The target is a bacterial acyl carrier protein.

Target sequence: MKETKQLLKDLKNLISKETGVSREEIALNSHFEEDLNIDTFEFANLMISVEEVFNVEINPEDIEKIKTVQNLLHFLEDNL

Starting antibody Fv, numbered sequentially along each chain: VH: EVKLQESGPSLVKPSQTLSLTCSVTGDTRGLFAWSWIRQFPGNRLEYMGFVASDGKKYYNPSLKSRISITRDTSKNQYYLDLNSVTTEDTAVYYCANFRLGYWGQGTTVTVSS VL: DIELTQSPATLSVTPGNSVSISCRASQSVLHNSGENRLFWYQQKSHESPRLLIKYASELVSGIPSRFSGSGSGTDFTLSINSVETEDLAVYFCQQSLESNRTFGGGTKLEIK

Co-folded model of the target and the binder:
């Protein structure tokens, strides 16, 4: 069931649910801070939700590399 | 389950720097941002700020010129420095995870001559 | 800063009776996501705060079902149905709408 297409849909839904950003504004190349206006406080909260929903662990090395939606999608693909 | 423990001096003189350590063990989920909170005599709680693993920080504006929150992720330790303390800084100091669901036991710091 | 005002400051109750504690915010804590970023904590003597209710109404796992939360925007209530002697504590509301988190002044629950 977890195709890349479904995973992206689930990820966009989570981002929208947690931040209030509309799903229409979320693209793979969207930068969380620069394009979606998700500051450090909101980003930390979002990452905790990602860990919970997807049952993954995001370590400090990973979080520094996650700047765009695509970065986060690739992290999930590699860790699911 | 995550476990948090504050450590540092219990007595600090006015004008000195208060320095505390938070040691974190257990579940590593959510380790990318941690908070400091203090509780004054009379129960009032004040959120002091956080540090994230990428080095980004937030400081309560009431403390911004005096506070520093830093981390050593290799030791799972988080630090609070509060400069130029006065008796008004006497409080119980807590560290907590980002969502404030897990708190340390607290350490009492008295600022007195 | 978003100021949180709790009432009453002190509340005395006989075990078995129910109580409600009010928390009023100076600005809405309803996040753009539609979620109220309002939380309730219990603090027993000589202990650190314990999270009871998240997002105004979501009971934390392991917390007794006699605790519940309600409200939205600026007005919130913590309810304790059939108070037990172990509920002796100070109760705080807390908001996390933005980085500058704040706490209410606390409500001391005394058991008669």
């Amino acid at each position: 069931m977890k195709e890349t297409k479904q995973l992206l849909k689930d990820l966009k839904n989570l981002i929208s649910k947690e931040t209030g950003v509309s799903r229409e504004e979320i693209a793979l190349n969207s930068h969380f801070e620069e394009d979606l206006n998700i500051d450090t406080f909101e980003f930390a909260n979002l990452m905790i939700s990602v860990e919970e929903v997807f049952n993954v662990e995001i370590n400090p090395e990973d979080i520094e590399k996650i700047k765009t939606v695509q970065n986060l999608l690739h992290f999930l693909e590699d860790n699911l | 389950e995550v476990k948090l423990q504050e450590s540092g001096p219990s007595l600090v003189k006015p004008s000195q720097t208060l320095s505390l350590t938070c040691s974190v063990t257990g579940d590593t989920r959510g380790l990318f941002a941690w908070s400091w909170i203090r509780q004054f005599p009379g129960n009032r709680l004040e959120y002091m700020g956080f540090v994230a693993s990428d080095g980004k920080k937030y400081y309560n504006p009431s403390l911004k010129s005096r506070i520093s929150i830093t981390r050593d992720t290799s030791k799972n330790q988080y630090y609070l420095d509060l400069n130029s303390v006065t008796t008004e800084d006497t409080a119980v100091y807590y560290c907590a995870n980002f969502r404030l669901g897990y708190w340390g036991q607290g350490t009492t710091v008295t600022v007195s001559s | 800063d978003i100021e949180l005002t709790q009432s009453p400051a002190t509340l005395s109750v006989t075990p078995g009776n129910s109580v409600s504690i009010s928390c009023r915010a100076s600005q809405s804590v309803l996040h753009n996501s539609g979620e109220n970023r309002l939380f309730w904590y219990q603090q027993k003597s000589h202990e650190s705060p314990r999270l009871l209710i998240k997002y105004a109404s979501e009971l934390v796992s392991g917390i007794p079902s006699r605790f519940s939360g309600s409200g939205s925007g600026t007005d919130f209530t913590l309810s304790i149905n059939s108070v037990e002697t172990e509920d002796l504590a100070v109760y705080f509301c807390q908001q996390s709408l933005e980085s500058n988190r704040t706490f209410g002044g606390g409500t001391k629950l005394e058991i008669k």

All structures and binding effects here are computed rather than measured, and may be mistaken.

What happens when the heavy chain changes R to L at position 29, F to L at 98 and R to Y at 99?

Prediction: Computed binding goes down sharply, and the starting design remains the parent. Heavy-chain F98 lay against the target's F41, A44, N45 and I48, heavy-chain R99 bonded with its N45, S49 and E52, and heavy-chain R29 with its N55. The variant cannot be placed reliably, so its contacts offer no explanation.

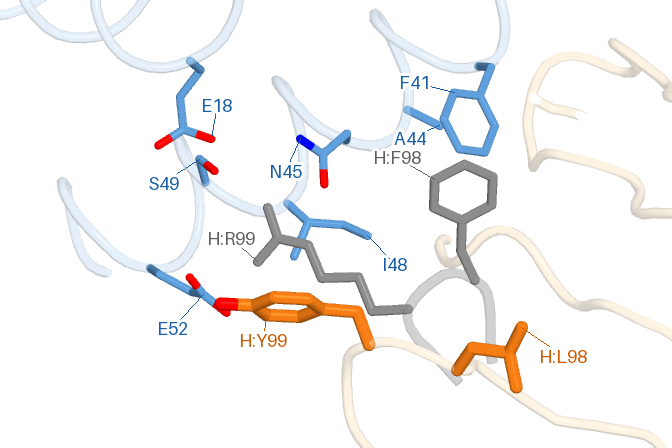
Heavy-chain F to L at 98 and R to Y at 99, overlaid on the parent's pose, with old side chains gray, new ones orange and target residues, including F41, I48 and E52, blue. In every panel, a dashed line is a polar contact in that particular model; a bond that most other predictions lack is treated as absent in the text.

What does light-chain S to I at position 99 do?

Prediction: Predicted binding is weaker, so the parent stays. Both side chains touch the target's F41, but heavy-chain F50 loses its own contact with that ring, suggesting that isoleucine crowds a shared site.

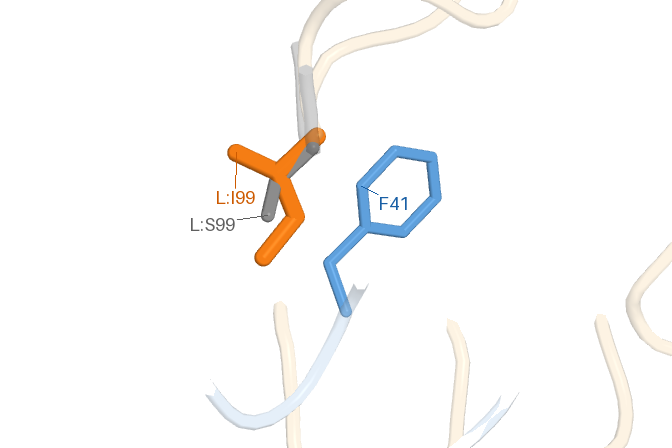
Light-chain S to I at 99, with target F41.

How about S to A at both heavy-chain position 53 and light-chain position 99?

Prediction: Predicted binding is improved, and both changes carry forward. Light-chain A99 still meets the target's F41, while heavy-chain A53 only grazes the target's P60, where serine rested. Shedding hydroxyls beside nonpolar groups may help, but the contacts show no clear cause.

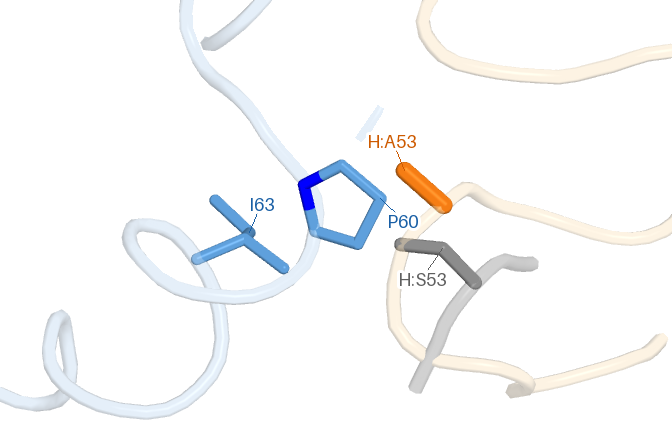
Heavy-chain S to A at 53, with target P60 and I63.

What if heavy-chain K to S at position 56 joins light-chain N to L at 32 and S to N at 33?

Prediction: Computed binding goes up, making this the parent. Both light-chain positions previously only brushed the target. Now L32 settles against the target's T19 and G20, and N33 against its K17 and E18, hydrogen-bonding to the latter. Heavy-chain S56 keeps target T40 but gives up lysine's salt bridge to E33. The backbone hydrogen bond of heavy-chain G30 also moves from target E51 to N59. Closer light-chain packing may contribute, though no change is isolated.

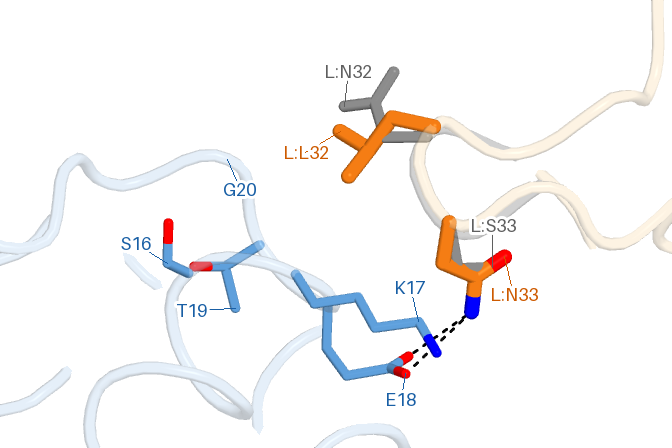
Light-chain N to L at 32 and S to N at 33, with target S16 through G20 and the old binder overlaid on the new pose.

What follows from heavy-chain A to V at position 52?

Prediction: Predicted binding is stronger, and valine is kept. Alanine had no consistent partner, whereas valine reaches the target's I63. Its extra methyl groups probably fill a small hydrophobic gap.

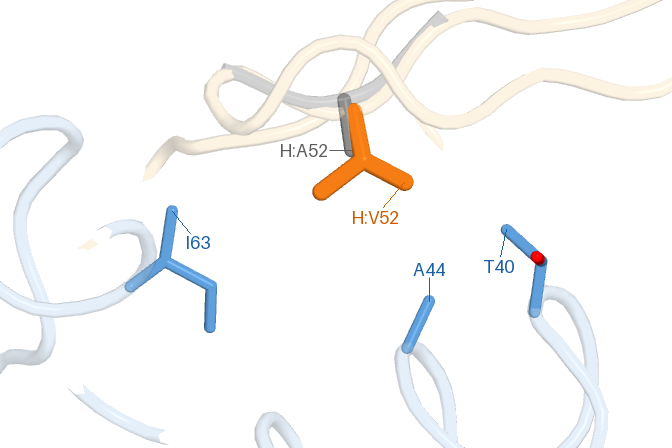
Heavy-chain A to V at 52, with target T40, A44 and I63.

How do heavy-chain R to K at position 29 and F to L at 32 fare?

Prediction: Predicted binding is reduced, and neither is retained. Heavy-chain F32 covered the target's nonpolar A44, M47, I48, I58 and I63. Leucine picks up target E51 but loses A44 and I63, so it may be too small for the patch. Heavy-chain K29 exchanges contact with target E57 for a hydrogen bond to N55.

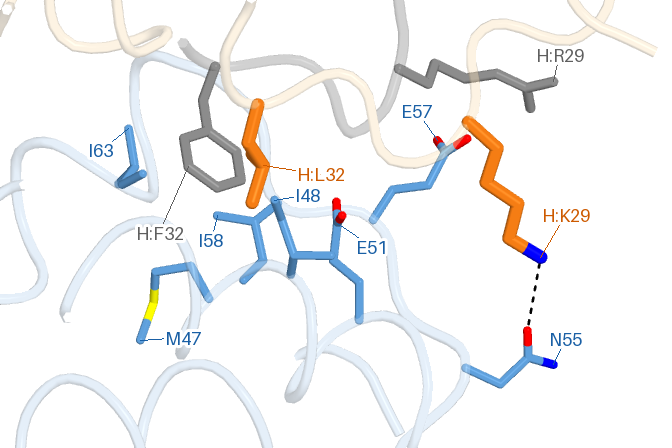
Heavy-chain F to L at 32 and R to K at 29, with target M47, I48, N55, E57 and I63.

What about heavy-chain F to W at position 32 and F to S at 50, with light-chain L to R at 32?

Prediction: Computed binding goes down steeply, and the parent stands. Tryptophan covers the nonpolar patch and hydrogen-bonds to target E51 and the I58 backbone, while arginine replaces leucine's packing with bonds to the target backbone at T19 and N37. Serine, however, abandons target T40 and F41. That lost aromatic packing may outweigh the new bonds, though any of the changes could contribute.

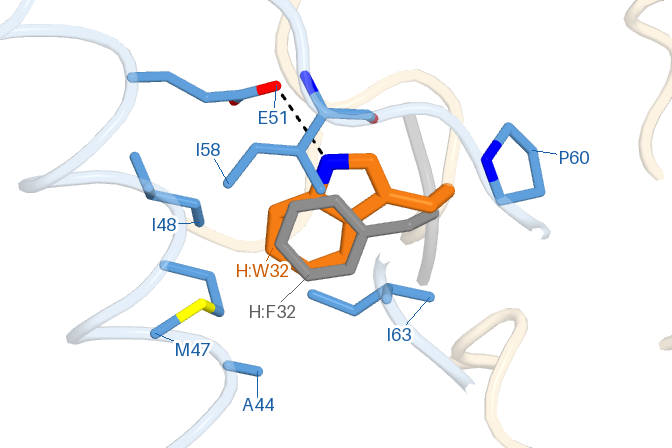
Heavy-chain F to W at 32, with target M47, I48, E51, I58 and I63.

What results from heavy-chain A to K at position 53 and light-chain H to Y at 31?

Prediction: Predicted binding is weaker, and both are dropped. Lysine leaves the target's P60 to form salt bridges with its E51 and E57, and tyrosine trades target E18 for T19 and E42. Meanwhile, heavy-chain G30 and V52 lose target N59 and I63, respectively. The new charge pairs may not repay that disturbance.

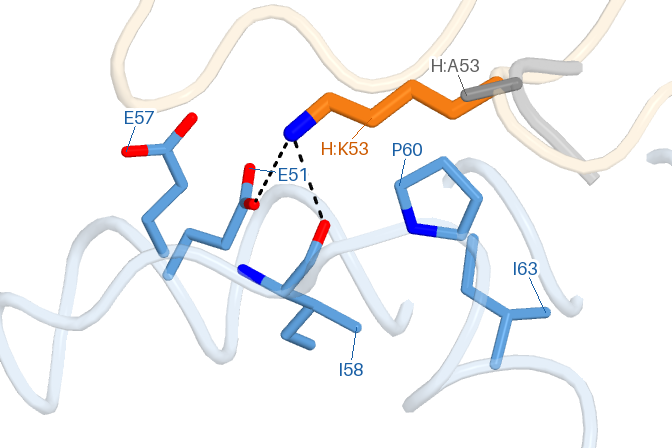
Heavy-chain A to K at 53, with target E51, E57 and P60 and the old binder overlaid on the new pose.

What is the effect of heavy-chain R to T at position 99 with light-chain S to N at 96?

Prediction: Predicted binding is essentially unchanged, so the parent remains. Threonine keeps the target's I48 but loses arginine's hydrogen bond to N45 and salt bridge to E52. Light-chain position 96 skims target F41 either way. Those polar bonds may add little, perhaps because water competes for them.

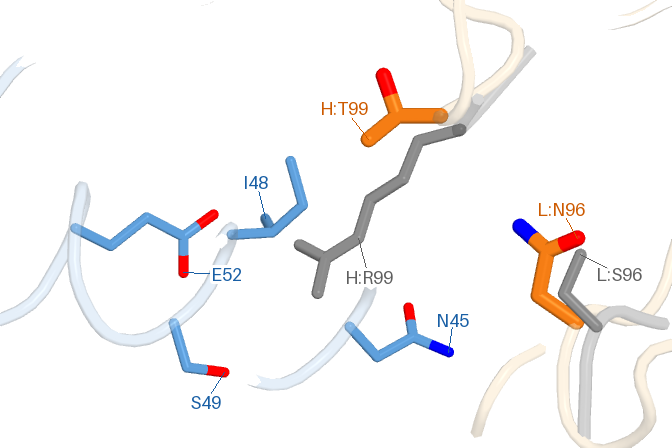
Heavy-chain R to T at 99 and light-chain S to N at 96, with target N45, I48 and E52.

How does heavy-chain D to V at position 54 combine with light-chain A to F at 99?

Prediction: Predicted binding is much weaker, and the variant is set aside. Valine still touches the target's E64 but cannot keep the salt bridge to its K67. Phenylalanine meets target F41, as alanine did, but may crowd it. Heavy-chain G30 and V52 again lose their partners.

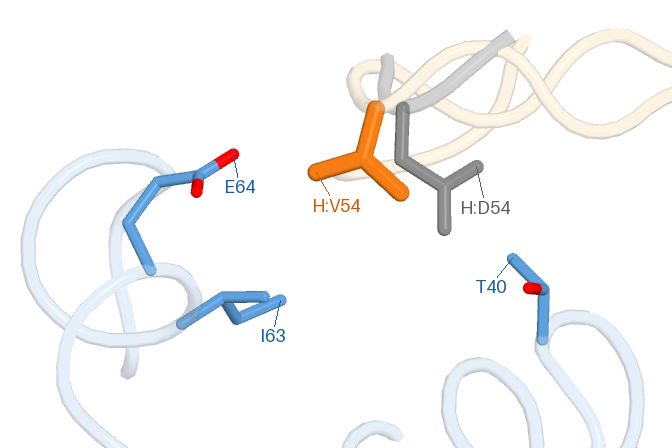
Heavy-chain D to V at 54, with target T40, I63 and E64 and the old binder overlaid on the new pose.

What does heavy-chain L to Y at position 31 do?

Prediction: Computed binding holds about level, and leucine stays. Either side chain only brushes the target's I58 and P60, so this position probably contributes little.

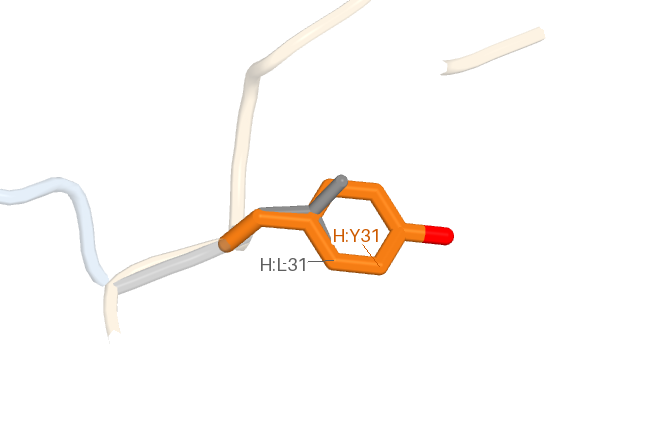
Heavy-chain L to Y at 31, with no target residue near enough to draw.

What comes of heavy-chain F to Y at position 50 and light-chain L to F at 97?

Prediction: Computed binding goes down, leaving the parent in place. Tyrosine keeps the target's F41 but loses its T40, while light-chain position 97 stays at the fringe of target F41. The added hydroxyl or the new ring may shift the fit, since heavy-chain G30, V52 and D54 all lose interactions.

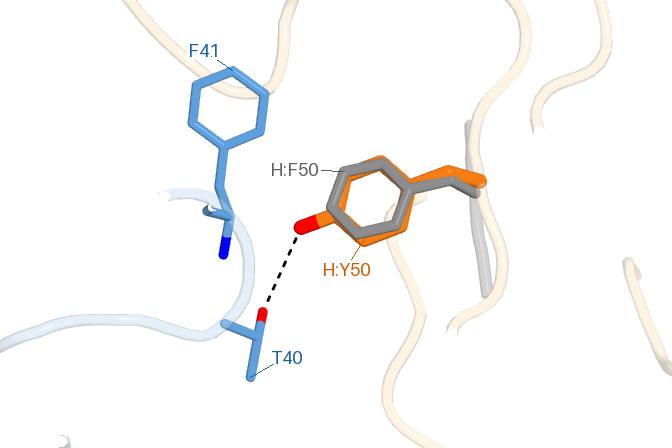
Heavy-chain F to Y at 50, with target T40 and F41.

What about heavy-chain K to S at position 57 and light-chain L to H at 32?

Prediction: Predicted binding is about the same, and neither is adopted. Heavy-chain position 57 hardly reaches the target's T40 in either form. Histidine keeps target T19 and swaps contact with G20 for a hydrogen bond to the K17 backbone, plausibly an even trade.

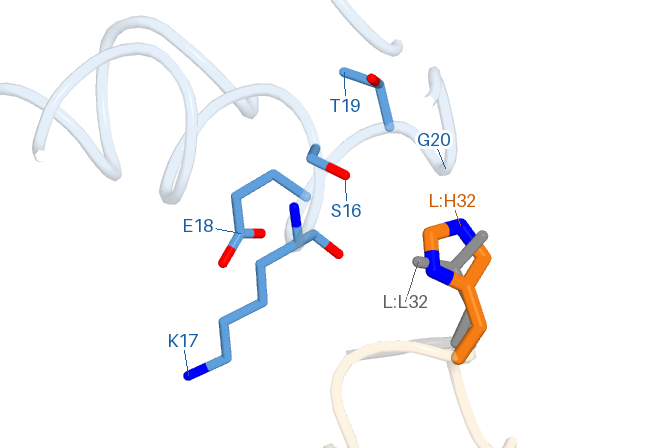
Light-chain L to H at 32, with target K17, T19 and G20.

What if heavy-chain D to Y at position 54 and S to D at 56 accompany light-chain A to Y at 99?

Prediction: Predicted binding is reduced, and the parent is retained. Heavy-chain Y54 spreads over the target's T40, F43, A44 and I63, and light-chain Y99 adds hydrogen bonds to its D39 and T40. Yet the salt bridge to target K67 disappears, heavy-chain D56 loosens from target T40, and heavy-chain V52 loses target I63. The large rings may displace better-fitting contacts.

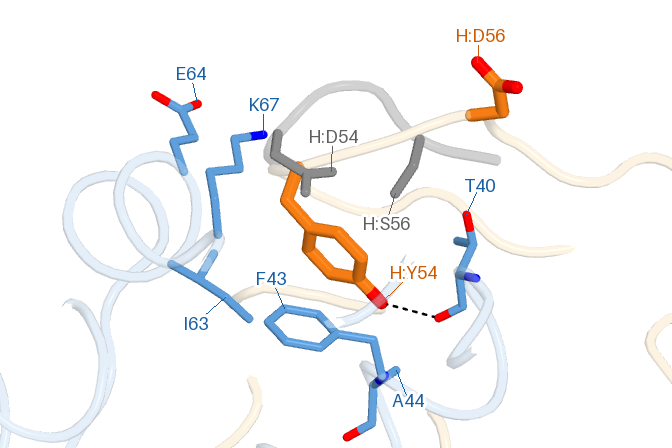
Heavy-chain D to Y at 54 and S to D at 56, with target T40, F43, I63 and K67.

How do heavy-chain V to F at position 52 and R to V at 99 fare?

Prediction: Predicted binding is weaker, and neither carries forward. Phenylalanine extends from the target's I63 to its T40, F43 and A44. Heavy-chain V99 loses arginine's polar bonds and, unlike threonine earlier, scarcely reaches target I48. Either that lost packing or overfilling at heavy-chain 52 could be responsible.

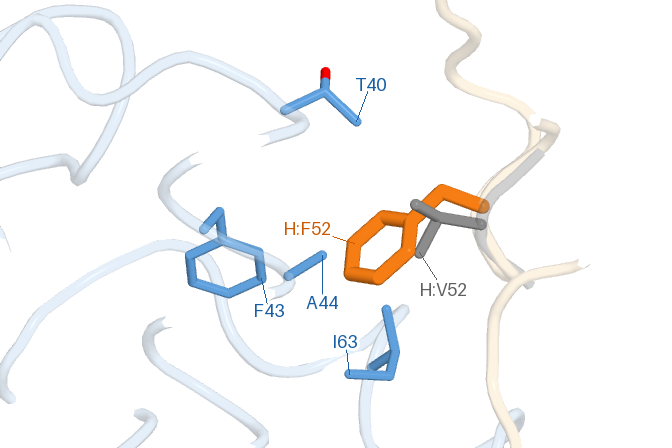
Heavy-chain V to F at 52, with target T40, F43, A44 and I63.

The best design carries heavy-chain V52, A53 and S56 with light-chain L32, N33 and A99, and its predicted binding is far stronger than the starting design's.

Its sequence: VH: EVKLQESGPSLVKPSQTLSLTCSVTGDTRGLFAWSWIRQFPGNRLEYMGFVVADGSKYYNPSLKSRISITRDTSKNQYYLDLNSVTTEDTAVYYCANFRLGYWGQGTTVTVSS VL: DIELTQSPATLSVTPGNSVSISCRASQSVLHLNGENRLFWYQQKSHESPRLLIKYASELVSGIPSRFSGSGSGTDFTLSINSVETEDLAVYFCQQSLEANRTFGGGTKLEIK

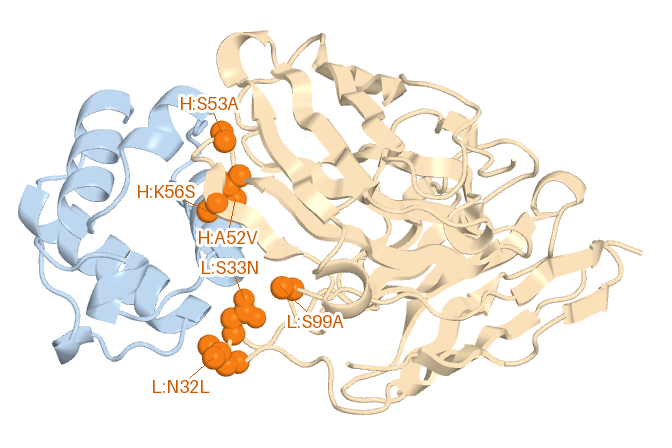
The final complex, with the target pale blue, the binder pale orange and side chains that differ from the start as orange spheres.

Against this target, the predictions favor a closely fitted hydrophobic core. Heavy-chain F32 covers the target's M47, I48, I58 and I63, heavy-chain F50 and F98 share its F41, and a modest valine at heavy-chain 52 reaches its I63. Small residues appear to suit heavy-chain 53 and 56 and light-chain 99. At the rim, the favored design sets light-chain L32 and N33 against target K17 through G20, and acidic heavy-chain D54 against target K67. At heavy-chain 99, reaching target I48 seems to matter more than charge.

The predictions argue against bulk at light-chain 99 and, less certainly because those changes came in combinations, against replacing the core phenylalanines. They also disfavor adding hydrogen bonds or salt bridges at the cost of separating heavy-chain G30 from target N59 and heavy-chain V52 from target I63.